# A nanobody against ThiS

The binder covers a patch of short strands and neighboring loops on the thiamine biosynthesis protein ThiS from Xanthomonadaceae. The patch has a hydrophobic center with polar and charged residues around it.

Target sequence: MKVEVSLFGAFRGHEPGDRVALTLPEGARVAELREALTQHAQVHWPAAGSALLKYSAFASQSDVLREADALPADGQMAVLPPVSGG

Starting nanobody (VHH) sequence: EVQLVESGGGVVQPGGSLRLSCAASGFTLSSKFTYWYRQAAGIERELIASIILDVLIDYVDSVKGRFTISRDNSENTMYLQMNSLRAEDTGLYYCAALKNLRNPTDLDNKYWGQGTLVTVSS

Co-folded model of the target and the binder:
Amino acid sequence: MKVEVSLFGAFRGHEPGDRVALTLPEGARVAELREALTQHAQVHWPAAGSALLKYSAFASQSDVLREADALPADGQMAVLPPVSGG
Amino acid sequence: EVQLVESGGGVVQPGGSLRLSCAASGFTLSSKFTYWYRQAAGIERELIASIILDVLIDYVDSVKGRFTISRDNSENTMYLQMNSLRAEDTGLYYCAALKNLRNPTDLDNKYWGQGTLVTVSS
Repeated sequence: MKVEVSLFGAFRGHEPGDRVALTLPEGARVAELREALTQHAQVHWPAAGSALLKYSAFASQSDVLREADALPADGQMAVLPPVSGG
Repeated sequence: EVQLVESGGGVVQPGGSLRLSCAASGFTLSSKFTYWYRQAAGIERELIASIILDVLIDYVDSVKGRFTISRDNSENTMYLQMNSLRAEDTGLYYCAALKNLRNPTDLDNKYWGQGTLVTVSS
């Protein structure tokens, strides 16, 4: 399945257009997306940027998703860095 | 019908404060990626602050520490508290909500209000 992840906050500037395209196994969940994006970032982003992924939220256009949640059918995701104090 | 209506603009002296409001109807602000933009004369609209779902609040460097974005979900209203205003903050202030995640930076991919004018006269 193809997933496009839009980069927000501290993740901006790491990719052209602030987006990453990833190919995941069918039936992948947020946990698998986090791992795949982390592997991508370890190769392509500064270490500080990739380290934030452990603590980041993954969202559809309308909801924050949990680790066990299925990915949206349209394959469109956002990654949101941790909020520092609010 | 999706509608955003800004209010609270006016004329202030440098160093002054204003609080802008953005009332939303036809959708719930907390289920959207939401933003404040501003536009000075002859310049493209620029993003200044965002509140994304209940997770991310972000600011551009030029307003960080001076402006505060917030939301009252019971009133479906978003706010921008502007302190320590400068002449360069003069412009039309717009609230916006993202339509979908395919092109999140595109201005065409947002719902817009009509804007509220802020003038900082020195």

All structures and changes in binding here come from computation, not measurement. Residues are numbered sequentially along each chain, without an antibody numbering scheme.

At the start, binder F33, I52, L56, L101 and P104 gather around target F8. Binder I52 and V55 cover target L80, and binder D58 forms a salt bridge with target R12.

## CDR1, CDR2 and the target's Q61 loop

The first design carries S31F/I52N, which probably leaves the binder holding the target far less tightly. Binder S31 in CDR1 only grazes target Q61 and S62, while I52 in CDR2 rests on target F8 and L80. The variant has no reliable modelled pose. A polar amide plausibly suits that hydrophobic pair poorly, though the two substitutions are not separated. The starting design stays.

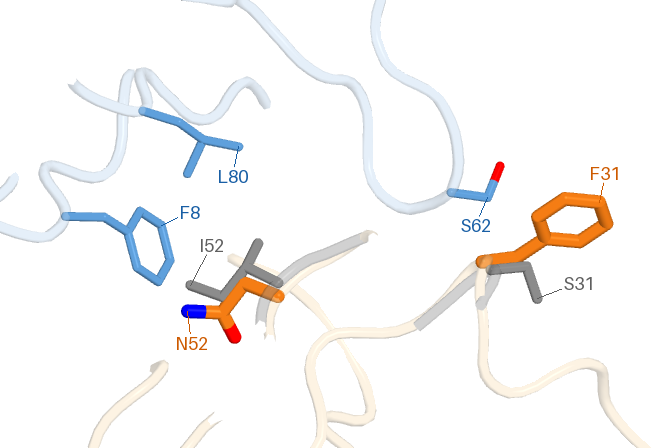
Binder I52N and S31F near target F8, S62 and L80, with old side chains gray, new ones orange and target residues blue. Each close-up shows one of several predicted models, with close polar atoms joined by dashes; a bond that most other predictions lack is treated as absent in the text.

Predicted binding after S31P/L53F/N100R is stronger. Binder L53 lies against target S62 and D63, and the larger F53 also reaches A59 and V64. Binder P31 makes no lasting contact, and R100, like the asparagine before it, brushes target Q61. CDR3 gains backbone hydrogen bonds from L98 and K99 to target Q61, while L101 trades its backbone bond to target R19 for one to S6, and R102 stops packing against target Q76. No single substitution can take the credit, and all three carry forward.

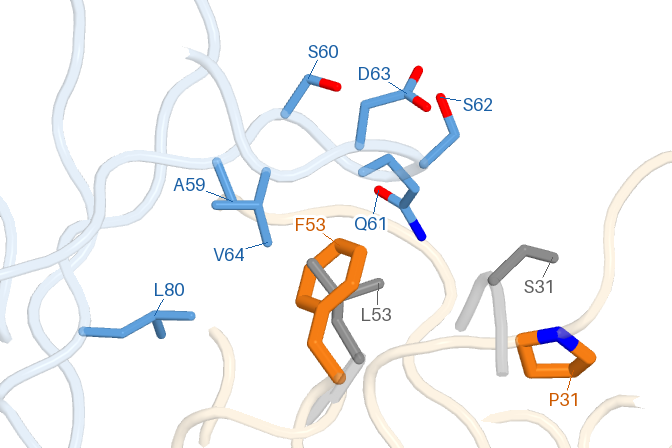
Binder L53F and S31P beside target A59 through V64 and L80.

Relative to the best design so far, K99S probably binds much worse. Binder K99 in CDR3 makes a backbone hydrogen bond to target Q61, and the serine variant cannot be placed with confidence. Serine could make the same backbone bond, so this contact does not explain the loss. Lysine may help shape the loop, and it stays.

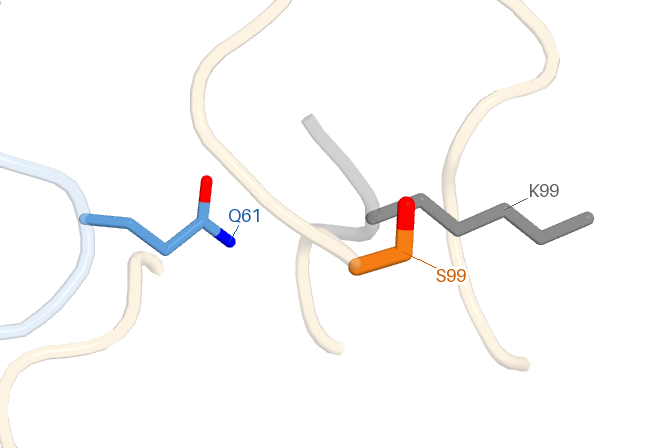
Binder K99S near target Q61, with the variant laid onto the earlier design's pose.

The F53I variant is predicted to bind far less tightly than the best design so far. Binder F53 spans target A59, S62, D63 and V64, whereas I53 yields no dependable pose. Leucine and phenylalanine both fit here, so hydrophobicity alone seems insufficient, and isoleucine's branch next to the backbone may strain CDR2. F53 is retained.

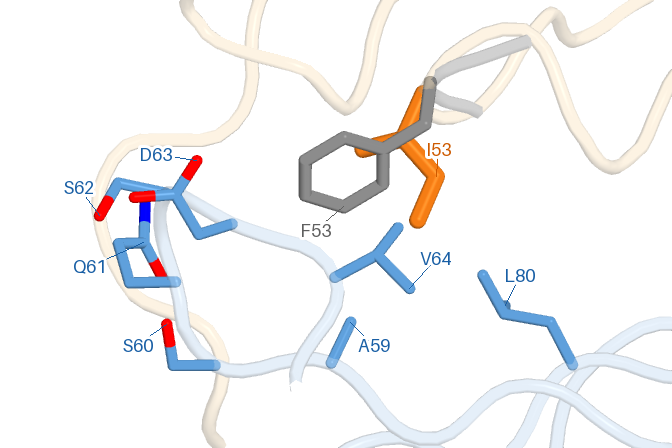
Binder F53I beside target A59, S62, D63 and V64.

## CDR2 and CDR3 on either side of target F8

The binder is changed by V55W/R102E/N103W, and the expected result is severely impaired binding. Beforehand, binder V55 sits on target L80, R102 forms a salt bridge with target E4 while lying against the like-charged R19, and N103 hydrogen bonds to that same arginine. No trustworthy pose emerges afterward. Glutamate could repel target E4, and either tryptophan could crowd the interface, but the cause is unresolved. None is kept.

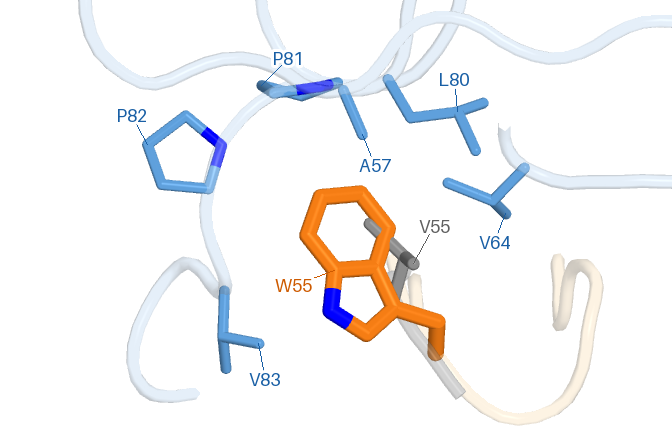
Binder V55W among target A57, V64 and L80 through V83.

F53L/P104H probably tightens the binder's hold on the target. Back at leucine, binder position 53 packs only against target S62. In CDR3, P104 simply rests on target F8, while H104 contacts both S6 and F8 and hydrogen bonds to the backbone of target L7 and D18. Binder L56 picks up target L80, and L101 gains target F8 but leaves S60; the bond from binder L98 to target Q61 disappears. Histidine's polar contacts may outweigh the lost packing, and both substitutions carry forward.

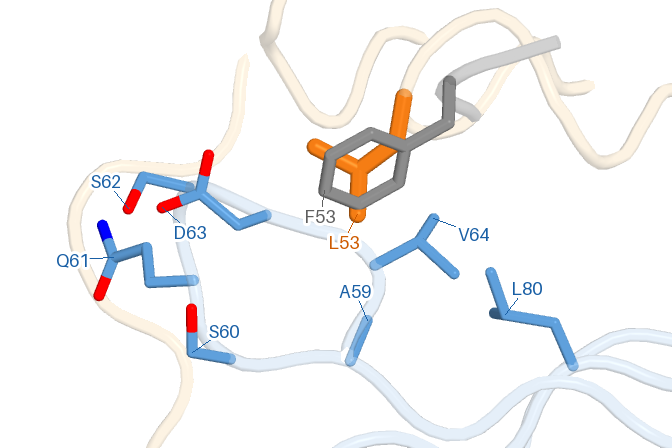
Binder F53L beside target A59 through V64 and L80.

Computed binding after R102N is about the same. In the best design so far, binder R102 only skims target E4 and Q76. Asparagine skims those two along with target S6 and R19. Neither side chain is firmly engaged in these models, which may be why removing the charge matters little. R102 stays.

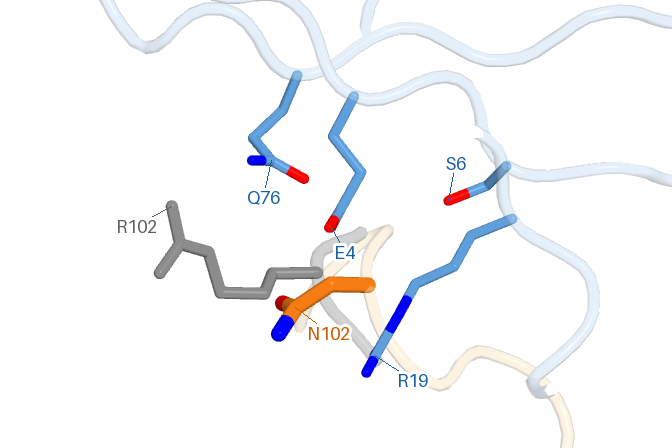
Binder R102N near target E4, S6, R19 and Q76.

Compared with the best design so far, H104W probably binds worse. Tryptophan keeps the hydrogen bond to the target L7 backbone and the packing against F8, and adds contact with target R12. It gives up histidine's contact with target S6 and its bond to the D18 backbone. The smaller ring, with two nitrogens, seems a better match for this partly polar site, and H104 remains.

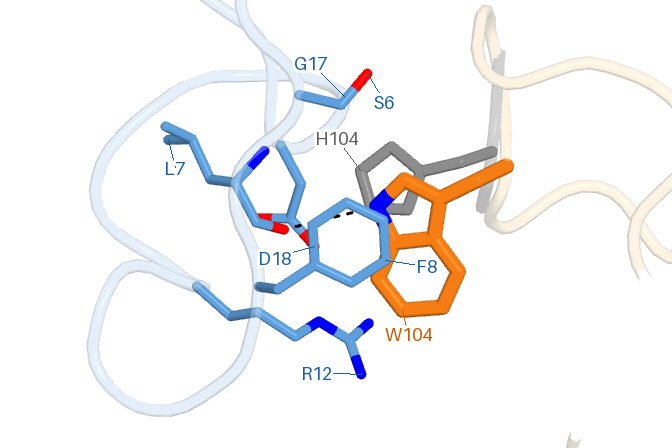
Binder H104W among target S6, L7, F8, R12 and D18.

The P31T/V55R/H104P variant is expected to bind much less tightly than the best design so far. Binder T31 grazes target Q61 and S62 just as proline does. Binder R55 keeps valine's contact with target L80 and adds A57, while binder L56 slips off L80. Proline at 104 retains only target F8 and has no side-chain donor for the backbone of L7 or D18. Those missing bonds are a plausible cause, though not an isolated one, and the set is dropped.

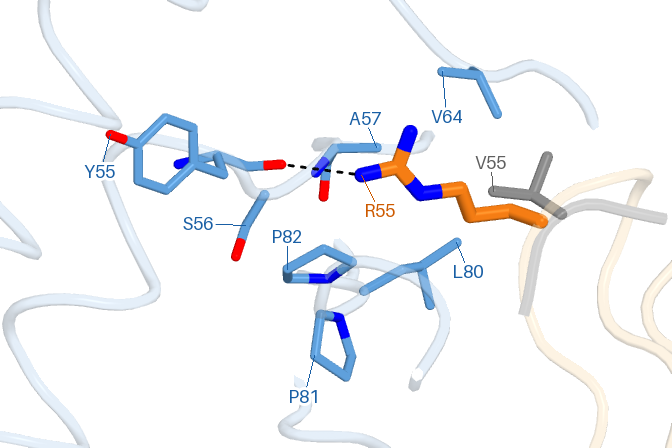
Binder V55R near target A57, V64, L80 and P81.

## The rim of the interface

The next design introduces Y59K/R102Y, and modelled binding is impaired. Binder position 59 has no persistent target contact as either tyrosine or lysine. Binder Y102 settles against target E4 and Q76, which arginine only skims, while binder L56 loses target L80. These contacts do not clearly explain the decline, and Y59 may matter within the nanobody itself. Neither substitution is kept.

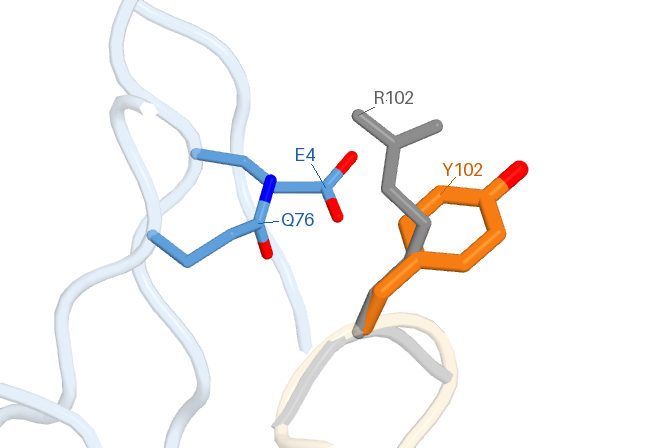
Binder R102Y beside target E4 and Q76.

V55R/L56Y probably leaves the binder holding the target about as tightly. Binder V55 rests on target L80, but R55 only brushes target V83. Binder L56 covers target F8, L80 and P81, whereas Y56 covers target A57, V64, L80 and V83. The broad ring may make up for the packing lost at position 55. The best design so far is unchanged.

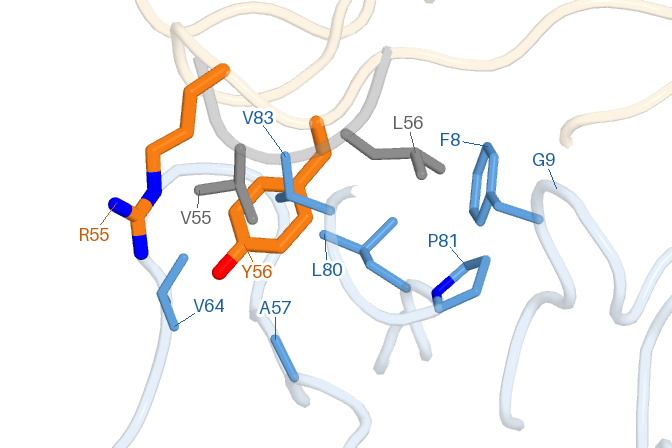
Binder L56Y and V55R near target F8, A57, V64, L80, P81 and V83.

Binding after P31F is predicted to be stronger. Binder P31 lightly touches target Q61 and S62, F31 has no stable target contact, and binder L56 loses its packing against target L80. The contacts therefore do not explain the gain. An effect on the shape of CDR1 is possible, since replacing proline frees the backbone. F31 carries forward.

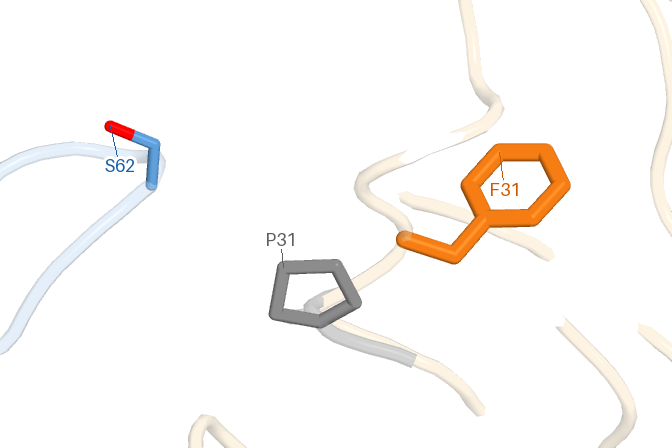
Binder P31F near target S62.

## Around target L7, R12 and L80

Relative to the best design so far, H104L probably binds far worse. In the current model, binder H104 lies on target F8 and hydrogen bonds to the L7 backbone. Leucine packs against target S6 and F8 but cannot make that bond. Nearby, binder L101 swaps its backbone bond from target S6 to Q61, and binder R102 and N103 both lose their hold on target R19. Packing alone appears unable to replace the polar anchor, so H104 stays.

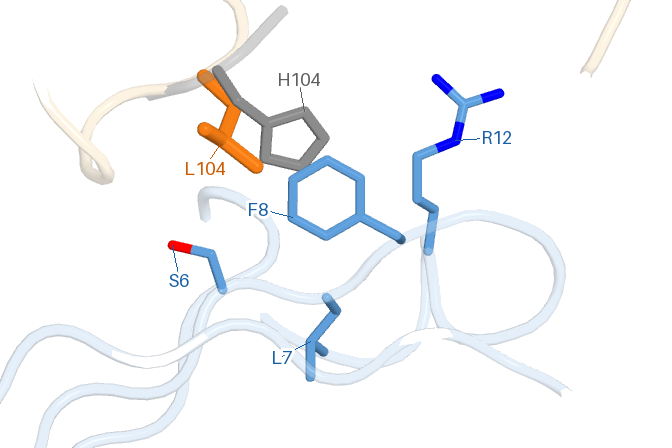
Binder H104L among target S6, L7, F8 and R12.

The V55I/L56D/D58F variant is computed to bind less tightly than the best design so far. Binder I55 adds target V64 to its L80 contact, and F58 rests on target G9, which aspartate only grazes. Binder D56 meets target L80 but abandons leucine's contacts with F8 and P81. In CDR3, L101, R102 and H104 gain contacts with target Q61, Q76 and S6 respectively, while packing against target R19 and R12 is lost. A carboxylate on hydrophobic surface may cost more than the additions return. All three are dropped.

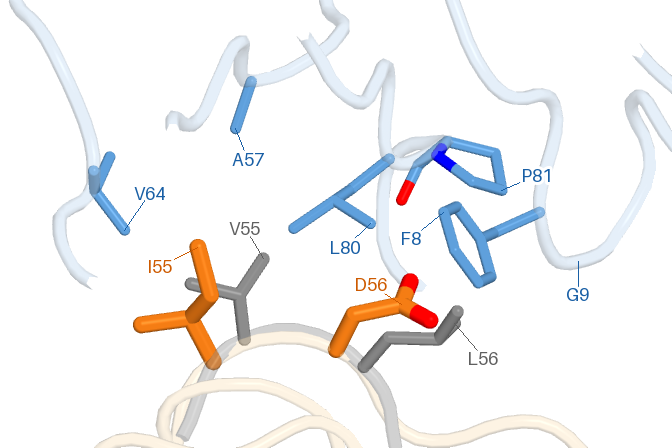
Binder V55I and L56D near target F8, V64, L80 and P81.

The binder takes on L56D/T105R, and a large impairment of binding is predicted. Binder D56 again leaves target F8 and P81 for L80. Binder T105 lies against target R12, whereas R105 turns to target D18 and forms a salt bridge. Stripping water from aspartate is again a plausible penalty, though losing the R12 contact may also contribute. Neither substitution is retained.

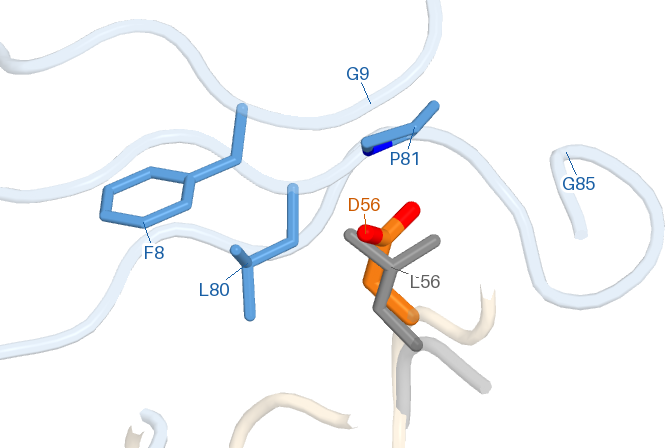
Binder L56D near target F8, G9, L80 and P81.

V55M/T105L probably loosens the binder's hold on the target. Binder M55 extends beyond target L80 to A57 and V64, and L105 contacts target G17 and D18 in place of R12. Binder R102 moves from target R19 to Q76, and L53 loses target D63. Binder H104 gains target S6 but loses its bond to the L7 backbone. The larger side chains may disturb their neighbors more than they help, and both are dropped.

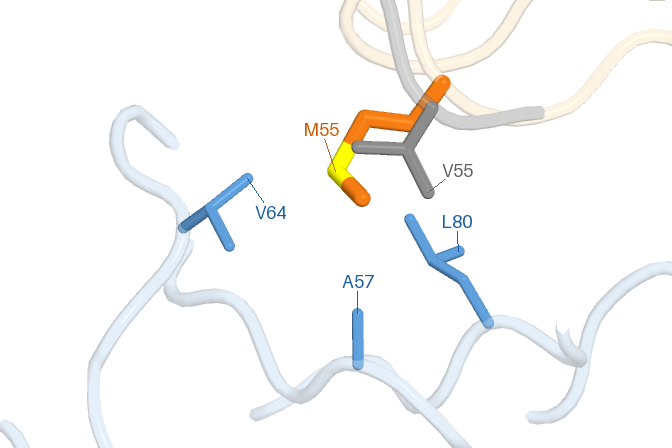
Binder V55M beside target A57, V64 and L80.

## The whole interface

The best design overall is the one produced by P31F. It differs from the start by S31F/N100R/P104H, with position 53 back at leucine, and is predicted to bind far better.

Final sequence: EVQLVESGGGVVQPGGSLRLSCAASGFTLSFKFTYWYRQAAGIERELIASIILDVLIDYVDSVKGRFTISRDNSENTMYLQMNSLRAEDTGLYYCAALKRLRNHTDLDNKYWGQGTLVTVSS

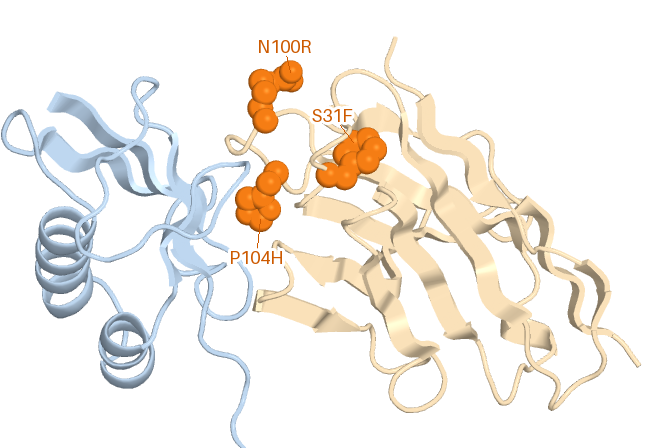
The final complex, with the target pale blue, the binder pale orange and side chains that differ from the start as orange spheres.

The predictions favor hydrophobic cover over target F8, A78, L80 and P81, supplied by binder F33, I52, V55, L56 and L101. Binder position 53 accepts leucine or phenylalanine against the target's S62 loop. Phenylalanine is favored over proline at binder position 31, without a direct contact to account for it.

Around this center, the predictions favor polar anchors from CDR3. Histidine is the preferred residue tried at binder position 104, where it both covers target F8 and bonds to the L7 backbone. Binder L98 and K99 make backbone bonds to target Q61, L101 makes one to target S6, and N103 bonds to target R19. Binder T105 rests on target R12, and position 102 tolerates arginine or asparagine.

The clearest substitutions to avoid are F53I, K99S and H104L, each predicted to be very costly alone, followed by H104W. Designs that put asparagine at 52 or aspartate at 56, or that enlarge T105, are also disfavored, though only tested in combination. Extra contacts at the edge are not reliably rewarded, so the predictions favor preserving the hydrophobic center and the CDR3 hydrogen bonds first.